# A minibinder at the surface of glucosamine-6-phosphate deaminase

The target was glucosamine-6-phosphate deaminase, the enzyme that converts glucosamine 6-phosphate into fructose 6-phosphate and ammonia. The site was a surface of helices and connecting loops, where nonpolar side chains lay among arginines and acidic residues. The binder was a helical miniprotein of 94 residues.

Target sequence: MRVVILPNAEAVARFGADLVVEQLHTRPDSVLGLATGSTPVALYKRLVQACRTGRVSFSRARTFNLDEYLGLERCHPQSYHQYMRHHLFAHIDIPPEHTALPAGDTEDAFAACEDYERRIRASGGIDLQLLGIGRNGHIGFNEPTSSLGSRTRIKTLTQATIDDNARFYKDDECQPHMAITMGIGTILEARRILLLATGPAKAKAVSRMIEGPLGAFCPASALQLHPDTIVAIDQAAASNLVHGDFYQHVEKEHQQLLGRTGRHSAPLSLPTTKQ

Starting binder sequence: GLEDLAEKIVELFKEGKSDALDEVRKLIKEFFPDIEEDVLKREMYRLRYIYTEFRGGYMSEKELRDYLEEALEDLEEVVEEQKEERKKKKKKKR

Structure prediction before any mutation:
């Protein structure tokens, strides 16, 4: 894992947005794995601004979201389809047919899971997977005890999630109790992973993911198996790390190797250039 | 002004003819005659996304009007920024 400790949440969002921009500059037809939740909102705002000013183009990109609620209409304000329209897709130059979320409004959720896996594979696979992390170490809807080899499948929402979301539904609405989510195995197939975490509430989960044992009780710990994972975190989210000074030392040496501006995503062939 | 342009786009999207986006492109070029092709192309991608959402029944007419109001104001700012950049280039060449 490349552990990047940054001063604050704004710096985390900037780092993540710059990485996405560099990915699209290197490969304009990149396949991006996208997330919802509160953490990526600031990153998406920066991407929108970059696109508005012509610094980046999404016109050849493709996207796949981690998850979507099962049984929720696509137009519902709480759907992840609406989240993505509101925060990103309506504000950048991506063709609508290049965007994808799991089909939450399907009559056959098992077929929808298989179809989503097939569509990812047909795209050539995900080049850059964006992730957040839950307080309990979950990624997507892969809650503790999820199989670390799991594929895209139906997951039951935790009672805590159902209770937290209840305020967004009228008394005559059916609140979703299930979602379709990319499995941990599916996530690990991405060529590169970018995980974002900010704030003190994430500090325990971040330390378990990076420094803790690999295991199903912390689903994010599976990222220890991935050959190209970047963890971008603020000081508060890093506050439980035992080896923070080592990570900062490694990142400083990495930035010097990348030629001082740090904007290139292409690997250097040899570490013989020093400044 | 921009409200009139937005209303014309709303009416084209409500009609849903096969040339709706072509007509919107013409309206934008008429309103912003100096718009650069790359800026127009990016705007048309965003408008195509919204058209698809509106025609698919995933966006109300009110939501469409609110989106267009903000999007056209943002487009006007981008066009003005390009004009200022052109002026700077002219001064540099003198």
């Amino acid at each position: 894992m490349r552990v990047v400790i940054l001063p604050n949440a704004e710096a985390v969002a900037r780092f993540g947005a710059d990485l996405v921009v560099e990915q699209l500059h290197t490969r304009p037809d990149s396949v991006l794995g996208l997330a919802t939740g509160s953490t990526p909102v600031a990153l998406y705002k920066r991407l929108v601004q970059a696109c508005r000013t012509g610094r980046v183009s999404f016109s050849r990109a493709r996207t796949f979201n981690l998850d979507e609620y099962l049984g929720l209409e696509r137009c519902h304000p709480q759907s992840y389809h609406q989240y993505m329209r509101h925060h990103l897709f309506a504000h950048i130059d991506i063709p609508p047919e290049h965007t994808a979320l799991p089909a939450g409004d399907t009559e056959d959720a098992f077929a929808a899971c298989e179809d989503y896996e097939r569509r990812i594979r047909a795209s050539g696979g995900i080049d850059l997977q964006l992730l957040g992390i839950g307080r309990n170490g979950h990624i997507g809807f892969n809650e503790p005890t999820s199989s670390l080899g799991s594929r895209t499948r139906i997951k039951t929402l935790t009672q805590a999630t159902i209770d937290d979301n209840a305020r967004f539904y009228k008394d005559d609405e059916c609140q979703p109790h299930m979602a379709i989510t990319m499995g941990i195995g599916t996530i690990l197939e991405a060529r590169r992973i970018l995980l974002l975490a900010t704030g003190p509430a994430k500090a325990k989960a971040v330390s378990r993911m990076i420094e803790g044992p690999l295991g199903a009780f912390c689903p994010a710990s599976a990222l220890q198996l991935h050959p190209d994972t970047i963890v971008a975190i603020d000081q508060a989210a890093a506050s439980n790390l035992v080896h923070g000074d080592f990570y900062q030392h490694v990142e400083k040496e990495h930035q010097q190797l990348l030629g001082r501006t740090g904007r290139h995503s292409a690997p250097l062939s040899l570490p013989t250039t020093k400044q | 002004g921009l409200e009139d342009l937005a209303e014309k786009i709303v009416e084209l999207f409500k009609e849903g003819k096969s040339d709706a986006l072509d007509e919107v492109r013409k309206l934008i070029k008429e309103f912003f005659p100096d718009i650069e092709e790359d800026v127009l192309k990016r705007e048309m991608y965003r408008l195509r996304y919204i058209y698809t959402e509106f025609r698919g029944g995933y966006m109300s007419e009110k939501e469409l009007r609110d989106y267009l109001e903000e999007a056209l104001e943002d487009l006007e700012e981008v066009v003005e920024e390009q004009k200022e950049e052109r002026k700077k280039k002219k001064k540099k060449k003198r």

Nothing was measured in a laboratory: every structure and effect described here was computed.

In the starting model, the binder's third helix ran across the site, meeting the target from F89 to E97 and reaching its R74 and R85. The binder's following loop and fourth helix added contacts around target R85, A90 and R52. Each variant carried a single swap and was compared with the current lead, the best design up to that point.

## Helices 3 and 4 across the site

The first swap was Y to F at position 49, in binder helix 3, where the tyrosine had rested against target R85, F89, A90 and P96. It was predicted to render the binder more potent than the starting design, and the variant became the current lead. The phenylalanine kept R85, F89 and P96 but left A90, while binder E53 lost its hydrogen bond and packing with target H81. The tyrosine hydroxyl had shown no hydrogen bond to the target, so a plain ring may have suited this largely nonpolar patch better, at least as the helix then sat.

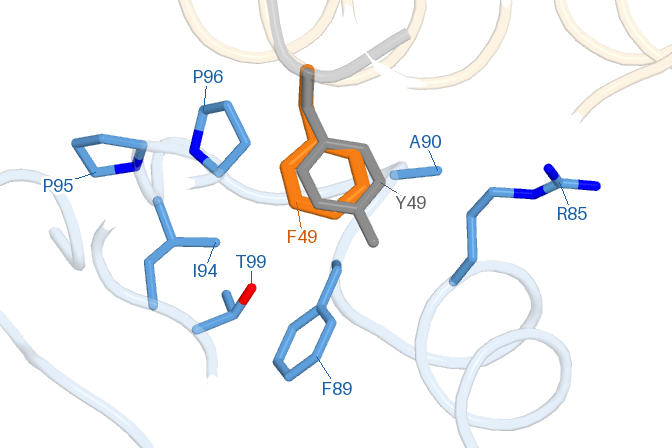
The swap of Y to F at position 49, with the old side chain in gray, the new one in orange and target residues, including R85, F89, A90 and P96, in blue. In every panel, a dashed line is a polar contact in that particular model; the description keeps to bonds found in a majority of the models.

One turn along the helix came E to D at position 53. The glutamate had formed salt bridges with target R74 and R85 and lain against the latter. With this variant, binding was expected to decrease sharply relative to the current lead, and no reliable bound arrangement emerged. Aspartate keeps the charge but is one methylene shorter, which suggested that the acid needed its full reach to engage both arginines.

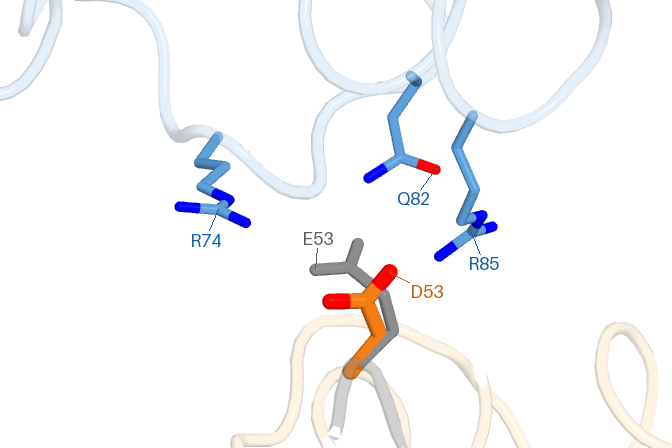
E to D at position 53, laid onto the earlier design's pose beside target R74, Q82 and R85.

In helix 4, the swap of Y to G at position 67 replaced a ring that had lain on target A90 and H91 and hydrogen-bonded to the A90 backbone. In the prediction, this seemed to disfavor complex formation strongly, and the binder could not be placed with confidence. Glycine offers no side chain for either interaction and also tends to loosen helices. Either effect could have contributed.

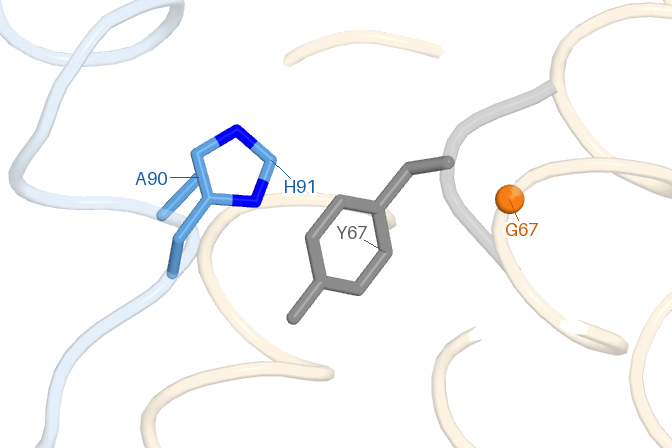
Y to G at position 67, with target A90 and H91.

Another variant carried E to N at position 53, again replacing the glutamate that bridged target R74 and R85. This made for a far worse predicted binder, with no trustworthy placement on the target. Asparagine can form hydrogen bonds, but it is both neutral and shorter. Since aspartate had also fared badly, lost reach could have explained both results, and the separate value of the charge remained unresolved.

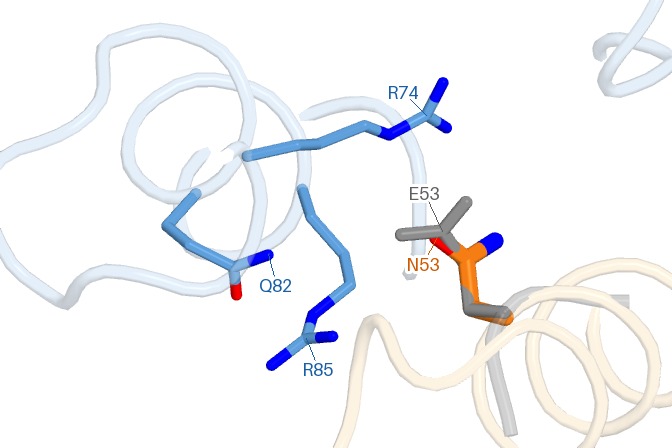
E to N at position 53, superimposed on the earlier design's pose with target R74, Q82 and R85.

Earlier in helix 3, R to L at position 46 exchanged an arginine that had leaned on target H91 and I92. The swap was predicted to leave the binder much less potent than the current lead, and its contacts could not be assigned reliably. Leucine suits helices and packs well, so the loss probably reflected its shorter, branched shape or its lack of a charged, hydrogen-bonding tip.

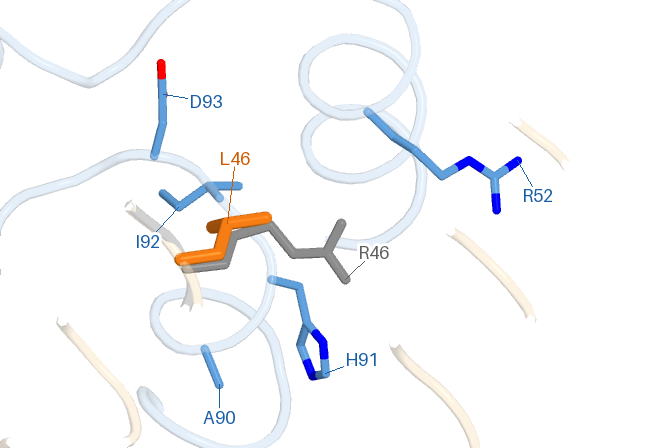
R to L at position 46, laid onto the earlier design's pose near target R52, A90, H91, I92 and D93.

## The loop and helix 4

The loop after helix 3 received Y to E at position 58. The tyrosine had touched target R74, while its backbone hydrogen-bonded to target R85. Once this swap was made, binding was expected to fall steeply, and the modelled complex was too uncertain to interpret. An acid near two arginines might have looked complementary, but the ring may have given R74 a broad surface to lie against, or held the loop in shape. An extra negative charge could also have repelled binder E53 and E63.

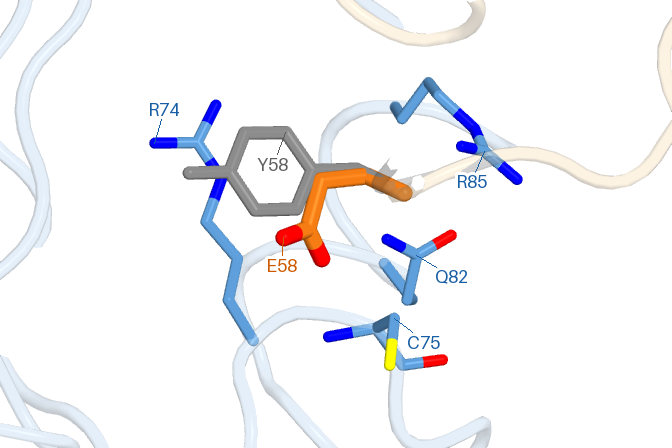
Y to E at position 58, overlaid on the earlier design's pose with target R74, C75, Q82 and R85.

The swap of E to D at position 63 shortened a helix 4 side chain that had formed a salt bridge with target R85. Relative to the current lead, it appeared to disfavor the modelled complex, though less severely than the same swap at position 53. No dependable pose was obtained. The shorter acid plausibly reached R85 less well, and aspartate's weaker preference for helices may have added to the cost.

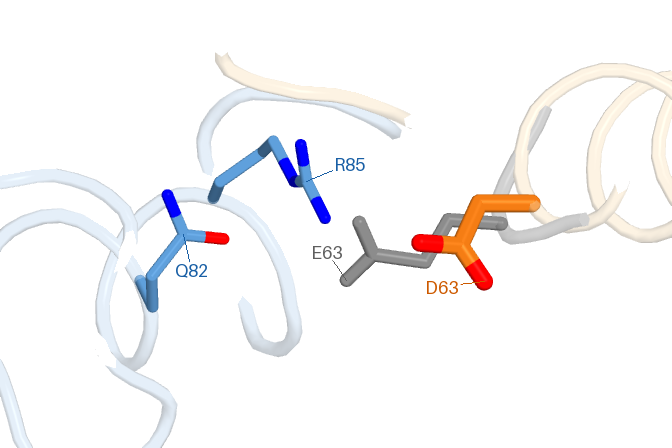
E to D at position 63, with target Q82 and R85.

Farther along helix 4, E to L at position 81 replaced a glutamate that had only grazed target T53. This made for an essentially unchanged binder in the prediction, and the swap was not kept. The leucine found no lasting partner on the target, so the position seemed too peripheral for either side chain to matter much. The current lead still differed from the start only by F49.

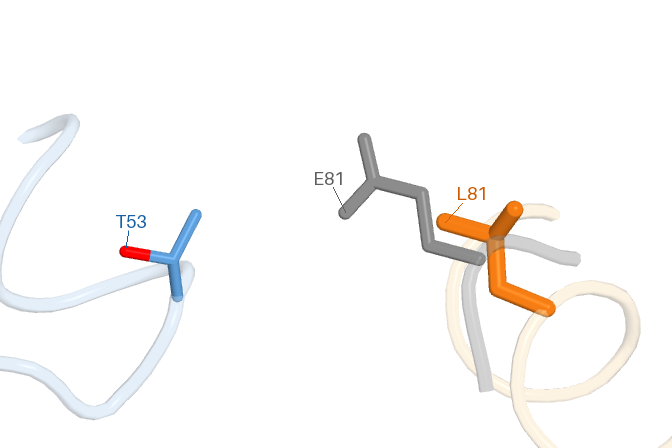
E to L at position 81, with target T53.

## The target's P96 patch and its flanks

Back in helix 3, T to V at position 52 altered a residue that had sat against target P96. The swap was predicted to render the binder more potent, and it joined F49 in the current lead. Valine touched the same proline. It has nearly the shape of threonine, with a methyl in place of the hydroxyl, so it probably offered a better nonpolar match to the proline ring without demanding more room.

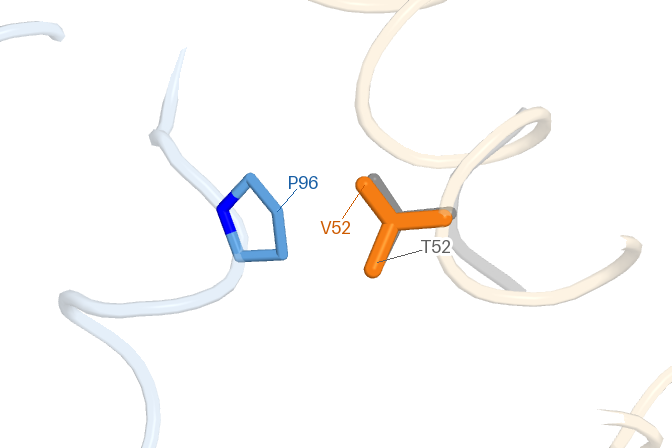
T to V at position 52, with target P96.

With V52 in place, F to Y at position 49 restored the hydroxyl to a ring that had contacted target R85, F89 and P96. Binding was expected to decrease, and phenylalanine stayed. The tyrosine kept those partners and regained target A90, while binder Y58 picked up target C75. The added contacts thus did not explain the result, which may instead have reflected the cost of a hydroxyl in nonpolar surroundings.

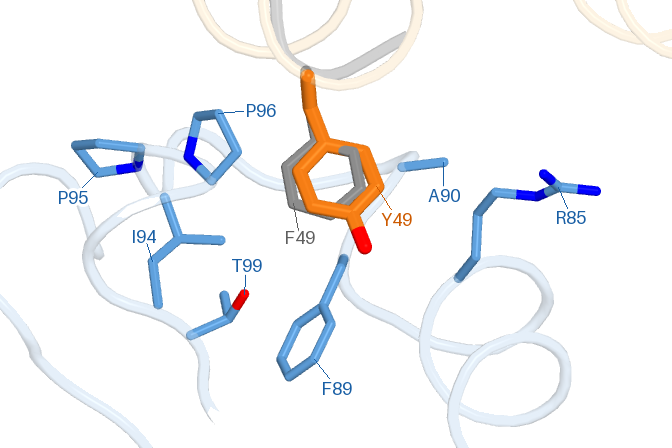
F to Y at position 49, among target residues including R85, F89, A90 and P96.

On helix 4, E to K at position 77 reversed a charge. The glutamate had no persistent target contact in the current lead, although it had paired with target R52 in the starting model. The computed effect was to disfavor complex formation, and the glutamate was retained. Lysine made no persistent contact either, leaving no direct explanation. Longer-range repulsion from R52 was one possibility.

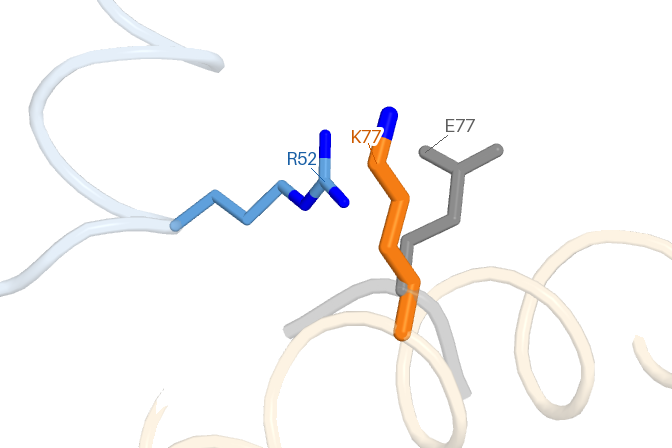
E to K at position 77, with target R52.

Next came R to M at position 46, where the arginine by then lay against target A90, H91 and I92. This made for a much poorer binder by prediction, without a credible bound pose. Methionine is unbranched and flexible, so branching alone was unlikely to explain the earlier leucine result. Both swaps pointed to a need for arginine's length, its polar and charged end, or both.

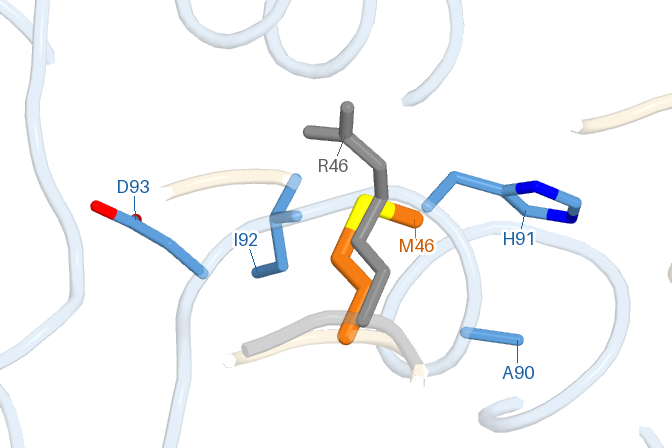
R to M at position 46, laid onto the earlier design's pose beside target A90, H91, I92 and D93.

## Helix 1 and the central aromatic contact

The swap of A to L at position 6 lay in binder helix 1, where the alanine had made no sustained contact with the target. It was predicted to render the binder far more potent, and the variant became the current lead. The leucine did not engage the target either, but the interface shifted. Binder R46 gained a hydrogen bond to the backbone of target A90 while giving up its packing against A90 and I92. Binder F49 gained contact with target A90 and I94, and binder I50 lost contact with A90. The larger side chain may have improved packing within the binder and so adjusted how helix 3 was presented, although the interface contacts could not establish this.

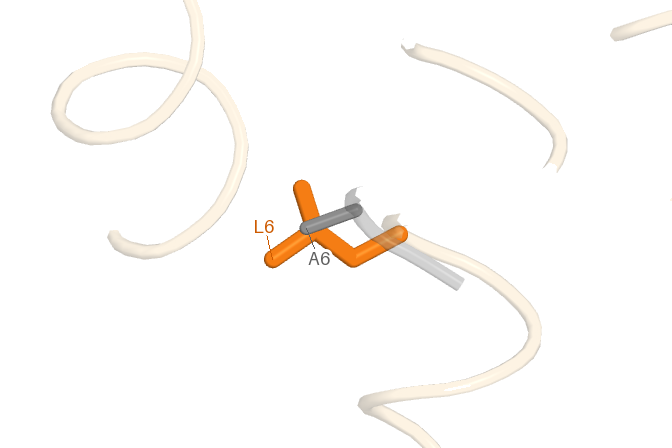
A to L at position 6, with no target residue near enough to be drawn.

In this background, F to Y at position 49 was tried again, the phenylalanine having touched target F89, A90, I94 and P96. Binding was expected to stay about level with the current lead, and the swap was not adopted. The tyrosine kept F89, A90 and P96 but met R85 in place of I94. The preference for phenylalanine therefore seemed to depend on context, perhaps because the adjusted interface accommodated the hydroxyl more easily.

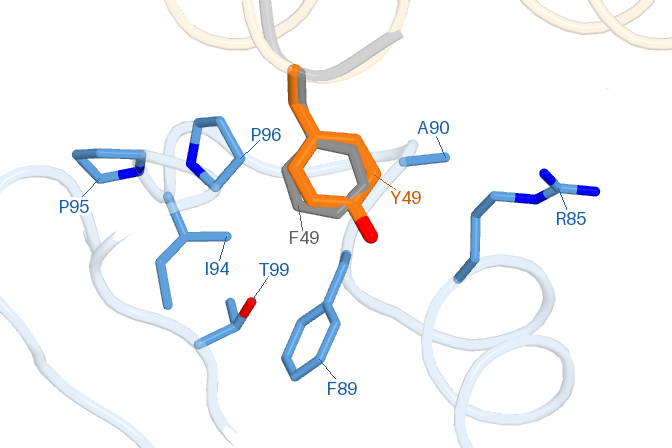
F to Y at position 49 in the binder carrying L6, among target residues including R85, F89, A90, I94 and P96.

## The interface as a whole

The best design overall carried A to L at position 6, Y to F at position 49 and T to V at position 52. Its predicted binding was far better than that of the start, and its interface was modelled with confidence.

Final binder sequence: GLEDLLEKIVELFKEGKSDALDEVRKLIKEFFPDIEEDVLKREMYRLRFIYVEFRGGYMSEKELRDYLEEALEDLEEVVEEQKEERKKKKKKKR

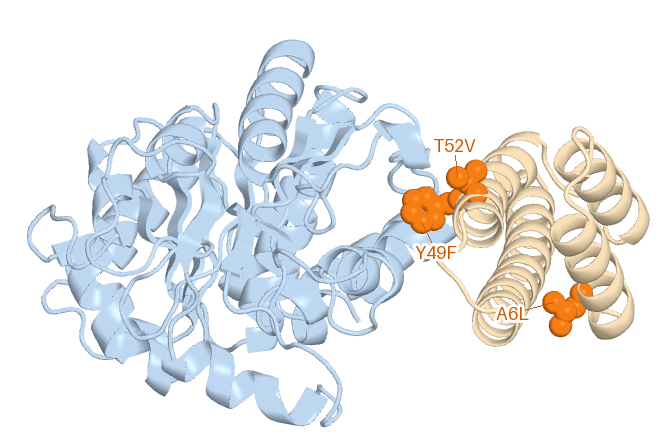
The whole final complex, with the target in pale blue, the binder in pale orange and the side chains that differ from the start as orange spheres.

The predictions favored a nonpolar center flanked by long polar side chains. At the center, binder position 49 set an aromatic ring against target F89, A90, I94 and P96, with phenylalanine matching or bettering tyrosine, and valine was preferred to threonine at position 52. Glutamate was favored at binder position 53 to reach target R74 and R85, and at position 63 to reach R85. The predictions also favored keeping binder Y58 against target R74, Y67 against target R85, A90 and H91, and R46 beside target A90 and H91. Binder R42, Y45 and R48 supplied further contacts but were never varied.

Away from the center, leucine was favored over alanine at binder position 6, and glutamate over lysine at position 77, which paired with target R52 in the final model. Position 81 accepted either glutamate or leucine. The changes to avoid, by these predictions, were shortening the acids at positions 53 and 63, replacing R46 with a nonpolar side chain, stripping the rings from positions 58 and 67, and placing a positive charge opposite target R52.